The starting design is an 85-residue minibinder directed at SsrA-binding protein from the PVC group of bacteria. Its two helices lie mainly against helices of the target, while its strands meet a patch of target loops.

Target sequence: MPGPSENSIHRIATNRKATRDYFVETRIEAGIALQGTEVKAIRAGHISLVGAFARMDNGEAFVQNLTIQPYEFGNRFNHEPIRPRRLLLHRKELDRLTAATTQKGLTLVPLAVYFKRGKVKIELGVCRGKRQHDKRETLRRKTSERETQRAIRSATR

Starting design: DYYEELKEEVRRIIEELIKMSGNTNVYVGEILARLGSDGKVQIVFRIYAKGEITEEDEDLIYYIFRALRKIYPDKKVQALLNKEQ

The binder's first helix rests on target Ala151 and Ala155. Its second helix sets the acidic Glu55, Glu58 and Asp59 against the target's basic Arg16, Lys17 and Arg20. From the strands, binder Gln42, Val44, Gln78 and Leu80 reach loop residues that include target Ser48, Thr67 and Ile82.

All structures and changes in binding here are computed predictions, unconfirmed by measurement. Each variant is built on the best design so far, called the baseline, and compared with it.

## Binder Leu17 and Leu80

Does arginine in place of Leu17, with glutamate in place of Leu80, strengthen the binder's hold on the target? No, predicted binding gets weaker.

Leu17 touches target Ala151, and Leu80 nestles among target His46, Ile47, Ser48 and Gln69. The variant has no reliable placement on the target. Burying charge where leucine sat is probably costly, though either substitution could be responsible.

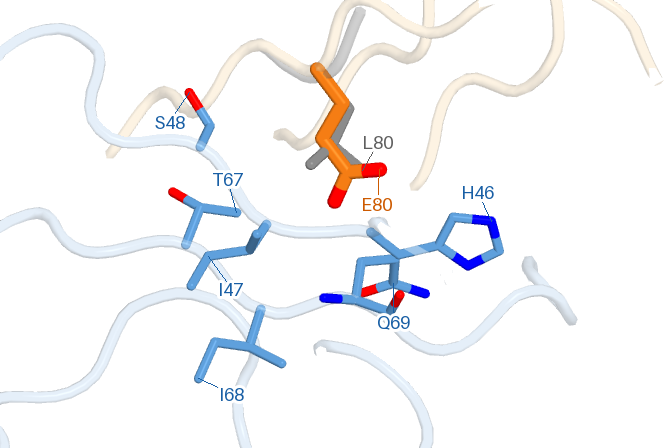
Glutamate (orange) in place of binder Leu80 (gray), laid onto the earlier design's pose near target His46, Ile47, Ser48 and Gln69 (blue). These views use one predicted model apiece and draw its polar contacts as dashes; the description keeps to bonds found in a majority of the models.

## Binder Glu30 and Ile71

Is the variant with glutamine in place of Glu30 and methionine in place of Ile71 better, worse or the same as the baseline? About the same, by prediction.

Position 30 makes no lasting target contact in either form, and methionine leans on target Ile152 as isoleucine did. Binder Ile13 gains contact with that residue, while binder Met20 loses target Arg150. The baseline stays.

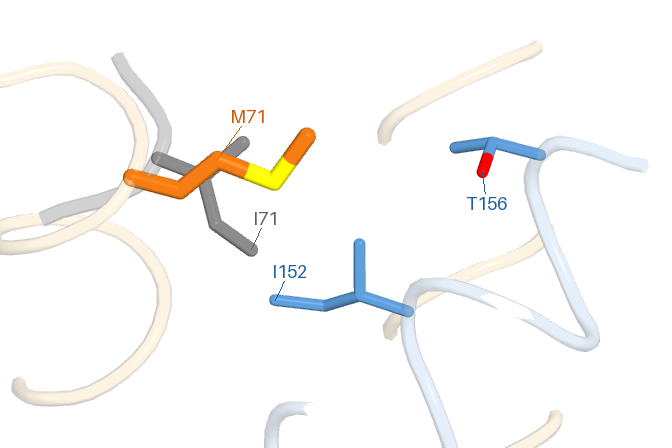
Methionine in place of binder Ile71, with target Ile152 and Thr156.

## Binder Asp59

Where does the variant with glutamate in place of Asp59 stand relative to the baseline? Behind it in predicted binding.

Asp59 forms salt bridges with target Lys17 and Arg20. Glutamate keeps the charge, yet the variant cannot be positioned with confidence. Its extra methylene may carry the carboxylate past the spot where those partners meet it best.

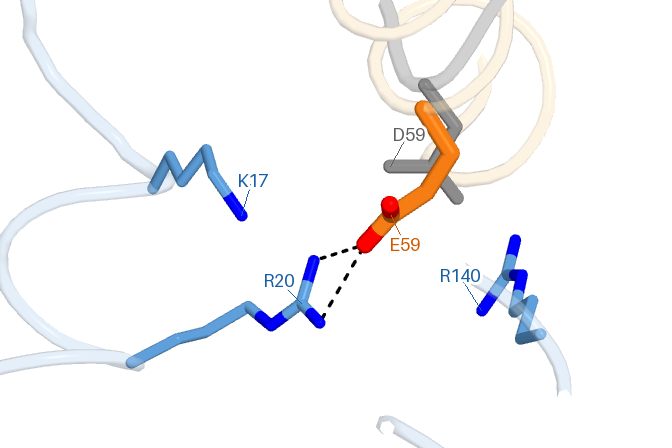
Glutamate in place of binder Asp59, with target Lys17, Arg20 and Arg140.

## Binder Leu17 and Tyr63

Do phenylalanine in place of Leu17 and lysine in place of Tyr63 tighten the hold? No, predicted binding stays roughly where it was.

Phenylalanine keeps the contact with target Ala151 and extends to Thr148. Tyr63 only grazes target Ser144, whereas lysine forms a salt bridge with target Glu147. Binder Arg46 also gains a hydrogen bond to target His46. These additions bring no evident benefit, and neither substitution is kept.

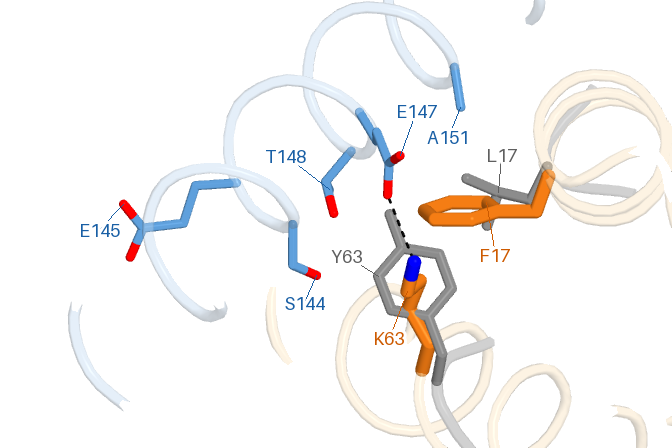
Phenylalanine and lysine in place of binder Leu17 and Tyr63, with target Ser144, Glu147, Thr148 and Ala151.

## Binder Lys50 and Tyr63

With aspartate in place of Lys50 and arginine in place of Tyr63, is binding better, worse or the same? It is predicted to be worse.

Lys50 sits in a loop without a stable target contact, and Tyr63 merely brushes target Ser144. The variant's placement is uncertain, and these sparse contacts do not explain the loss or show which substitution causes it.

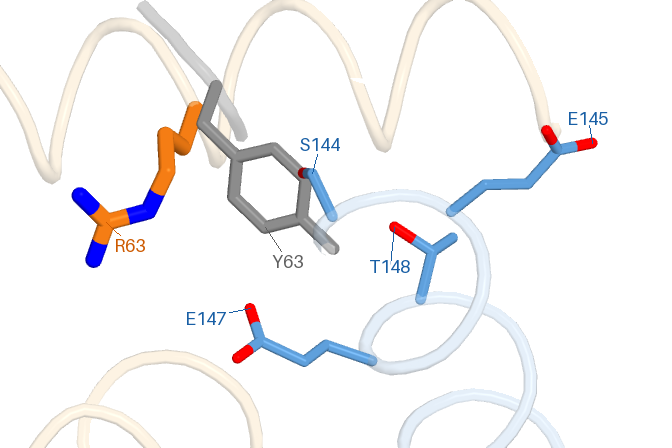
Arginine in place of binder Tyr63, with target Ser144, Glu145, Glu147 and Thr148.

## Binder Ser37 and Val44

Where do tyrosine in place of Ser37 and methionine in place of Val44 leave the design? Behind the baseline, as modelled.

From a loop, Ser37 hydrogen-bonds to target Glu80 through both backbone and side chain. Val44, on the second strand, fits against target Thr67, Pro81 and Ile82. No dependable complex emerges for the variant. Both replacements are larger, so either may crowd this patch.

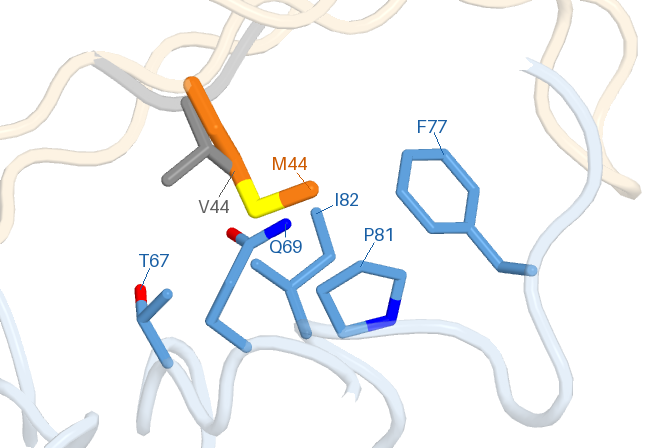
Methionine in place of binder Val44, with target Thr67, Pro81 and Ile82.

## Binder Tyr48 and Tyr62

Do methionine in place of Tyr48 and alanine in place of Tyr62 strengthen binding? No, it is expected to weaken.

Tyr48 hardly reaches target Tyr71, but Tyr62, on the second helix, lies against target Lys17. An aromatic ring can cover a lysine's hydrocarbon stem as alanine cannot. That loss is a plausible cause, although the variant has no trustworthy placement and the substitutions come together.

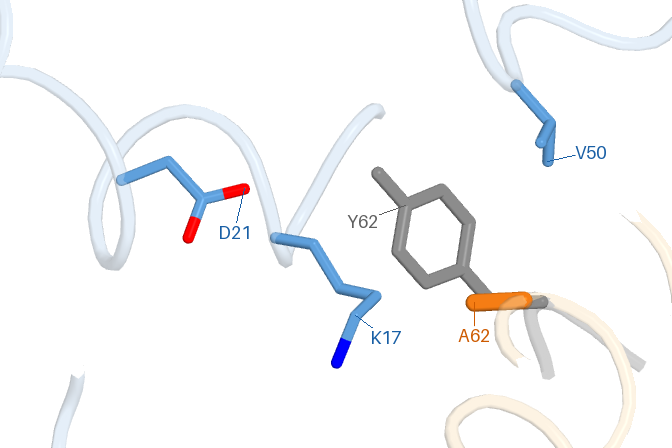
Alanine in place of binder Tyr62, with target Lys17, Asp21 and Val50.

## Binder Gln78

Is lysine in place of Gln78 better, worse or the same for binding? Worse, according to the prediction.

On the third strand, Gln78 hydrogen-bonds to target Thr67 and the backbone of target Val50 and Asn65, and it presses against target Thr67 and Ile82. With lysine, the binder's position becomes unclear. A longer, charged side chain is probably hard to accommodate in such close quarters.

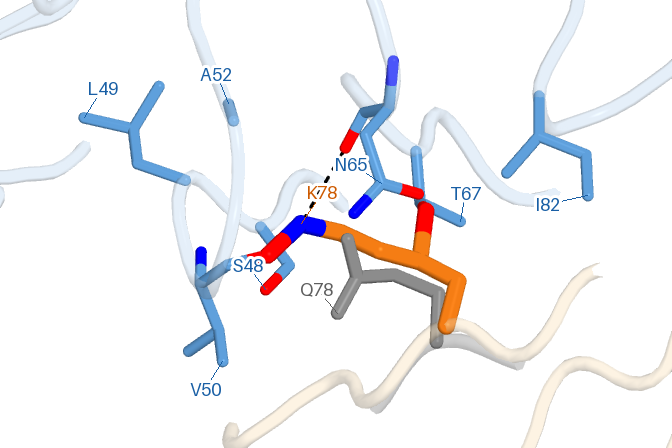
Lysine in place of binder Gln78, with target Val50, Asn65, Thr67 and Ile82.

## Binder Tyr62

How does leucine in place of Tyr62 compare with the baseline? It falls behind in predicted binding.

The ring that rests on target Lys17 is gone, and the complex cannot be modelled confidently. This time the change at position 62 stands alone. It suggests that hydrophobicity is not enough, and that tyrosine's flat face, reach or hydroxyl matters.

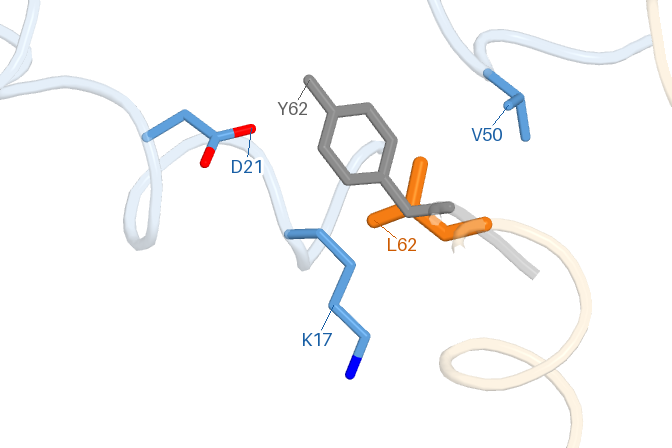
Leucine in place of binder Tyr62, with target Lys17, Asp21 and Val50.

## Binder Tyr63

Does histidine in place of Tyr63 improve the hold on the target? No, computed binding is about unchanged.

Histidine turns a glancing touch on target Ser144 into packing and a hydrogen bond. Elsewhere, binder Arg34 meets target Phe77, while binder Glu58 loses its packing against target Arg16. The new hydrogen bond may simply replace one to water, and the baseline keeps tyrosine.

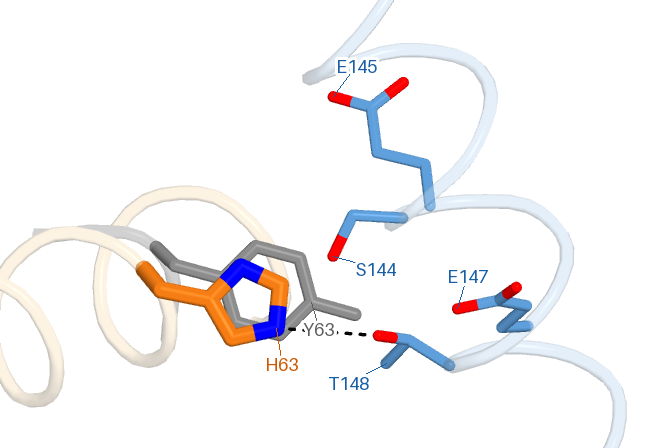
Histidine in place of binder Tyr63, with target Ser144, Glu147 and Thr148.

## Binder Leu80

Is the variant with phenylalanine in place of Leu80 better, worse or the same? It is predicted to be better.

The ring retains leucine's contacts with target His46, Ile47, Ser48 and Gln69 and adds Thr67, so it probably fills this site more completely. Binder Gln78 gains packing against target Ser48, binder Glu58 a salt bridge to target Arg20, and the backbone of binder Ile53 a hydrogen bond to target Arg16. Binder Val44 loses touch with target Pro81. Phe80 joins the baseline.

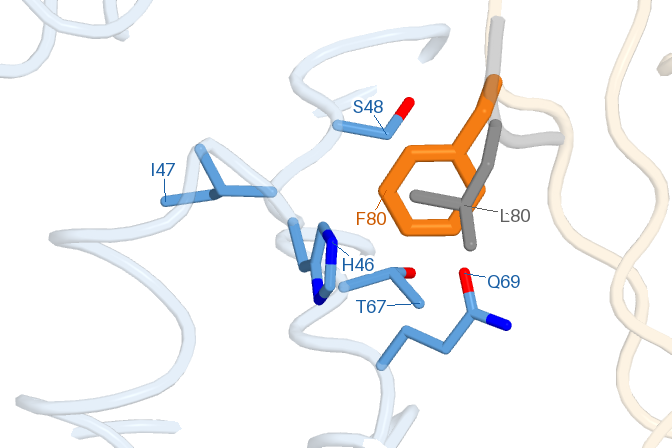
Phenylalanine in place of binder Leu80, with target His46, Ile47, Ser48, Thr67 and Gln69.

## Binder Leu32 and Ile61

Where does the variant with tyrosine in place of Leu32 and valine in place of Ile61 stand? Ahead of the baseline in predicted binding.

In the current baseline, Leu32 on the first strand touches target Gln69 and Phe73. Tyrosine lies against target Pro70 instead, and aromatic rings often pair well with proline. Binder Val44 regains target Pro81, while binder Gln78 loses target Ser48.

Neither side chain at position 61 has a persistent target contact, but valine could alter the binder's internal packing. The credit cannot be divided, and both substitutions are carried forward.

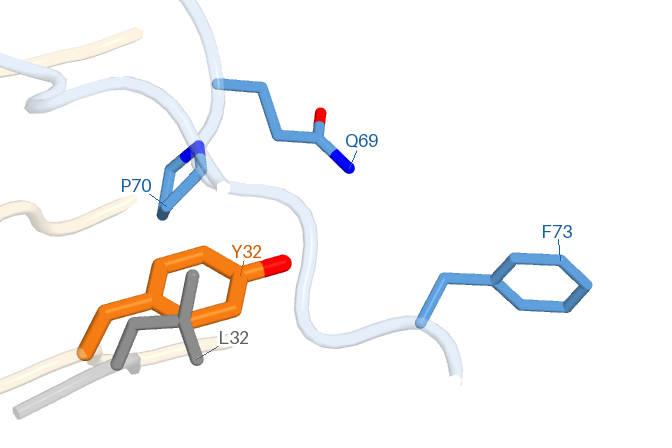
Tyrosine in place of binder Leu32, with target Gln69, Pro70 and Phe73.

## Binder Gly36

Does histidine in place of Gly36 strengthen the hold? No, predicted binding gets far weaker.

Gly36 ends the first strand and only skims target Glu80, which neighbouring binder Ser37 hydrogen-bonds. The variant has no convincing placement. There may be no room for a ring here, or the chain may need a bend that glycine makes easily.

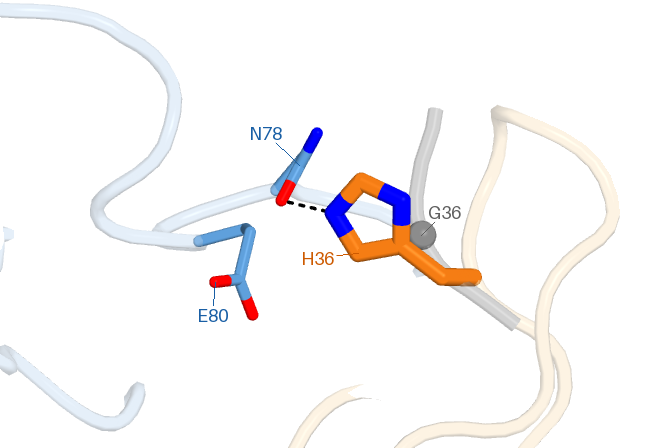
Histidine in place of binder Gly36, with target Asn78 and Glu80.

## Binder Leu17

Is phenylalanine in place of Leu17, on its own, better, worse or the same? Much the same, as computed.

As before, the ring adds target Thr148 to the contact with target Ala151. Extra bulk against this target helix seems tolerated but unrewarded, so leucine remains.

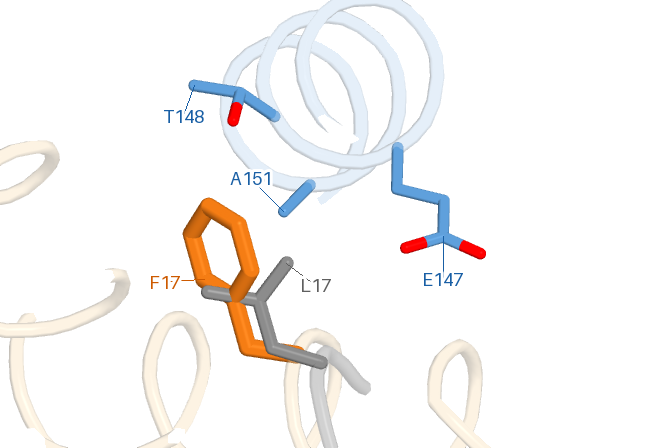
Phenylalanine in place of binder Leu17, with target Glu147, Thr148 and Ala151.

## Binder Gln78 again

Where does glycine in place of Gln78 put the design relative to the baseline? Far ahead in predicted binding.

Glutamine's hydrogen bonds to target Val50, Asn65 and Thr67 disappear, and glycine makes only faint contact with target Thr67 and Ile82. The contacts alone do not explain the gain. Glutamine may crowd the interface, or its hydrogen bonds may fail to repay the cost of shedding water. Either reading also fits the loss with lysine. Gly78 enters the baseline.

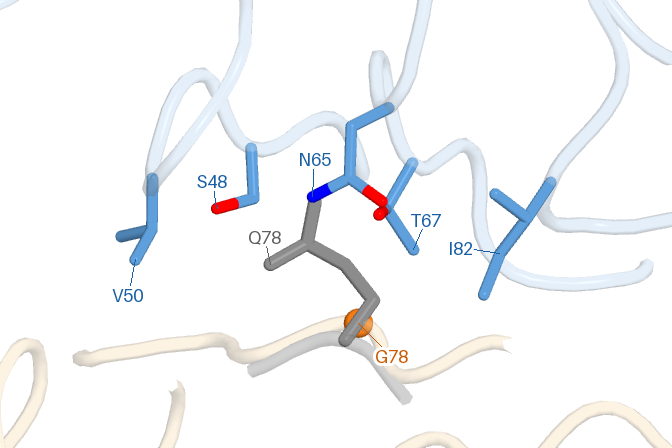
Glycine in place of binder Gln78, with target Val50, Asn65, Thr67 and Ile82.

## Binder Arg46

Does tyrosine in place of Arg46 strengthen binding? No, it is predicted to stay about where it was.

Arg46, on the second strand, now hydrogen-bonds to target Gln69. Tyrosine does likewise and also rests against that residue. The two seem to serve similarly, and arginine stays.

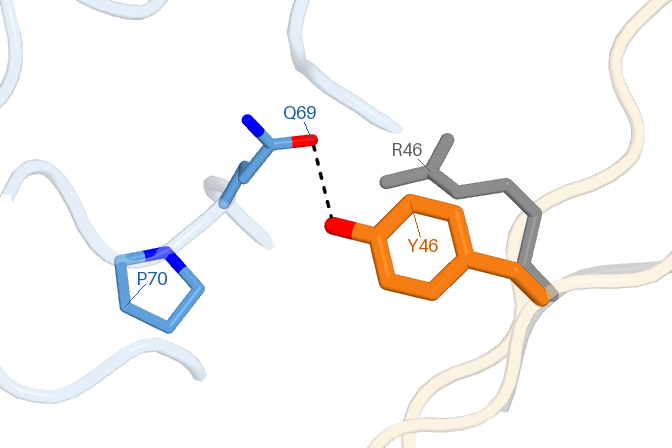
Tyrosine in place of binder Arg46, with target Gln69 and Pro70.

## What this target wants

The best design carries Tyr32, Val61, Gly78 and Phe80, and it is predicted to bind far better than the start, with a confidently modelled interface.

Final design: DYYEELKEEVRRIIEELIKMSGNTNVYVGEIYARLGSDGKVQIVFRIYAKGEITEEDEDLVYYIFRALRKIYPDKKVGAFLNKEQ

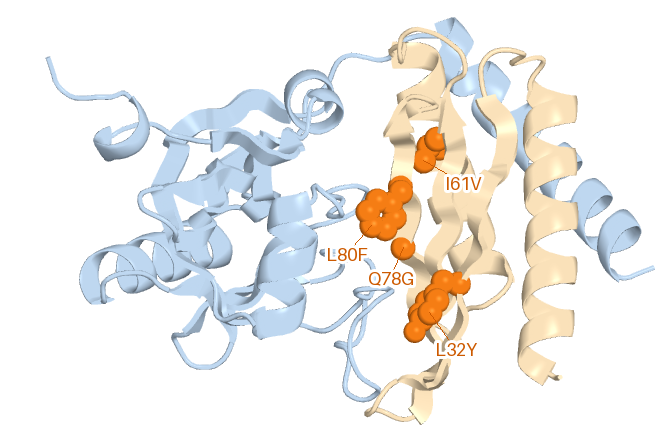
The final complex, with the target in pale blue, the binder in pale orange and the side chains that differ from the start as orange spheres.

Against the target's loops, the predictions favor phenylalanine at binder position 80 and glycine at 78, each supported by a single substitution. They also favor binder Tyr32, which meets target Pro70, though only as tested together with Val61. Near target Glu80 and Ile82, they favor keeping binder Gly36 and, less certainly, the compact Ser37 and Val44.

Against target Lys17 and Arg20, they favor the short acidic Asp59, within the binder's acidic patch, and the aromatic Tyr62. Binder positions 17, 46, 63 and 71 accept some alternatives without predicted gain, even when contacts are added.

The changes to avoid in the binder are histidine at 36, glutamate at 59, loss of the ring at 62 and lysine at 78. Charge at 17 and 80, bulk at 37 and 44, and aspartate at 50 with arginine at 63 are disfavored as pairs. Overall, the predictions seem to favor side chains sized to their site over those that simply make more contacts.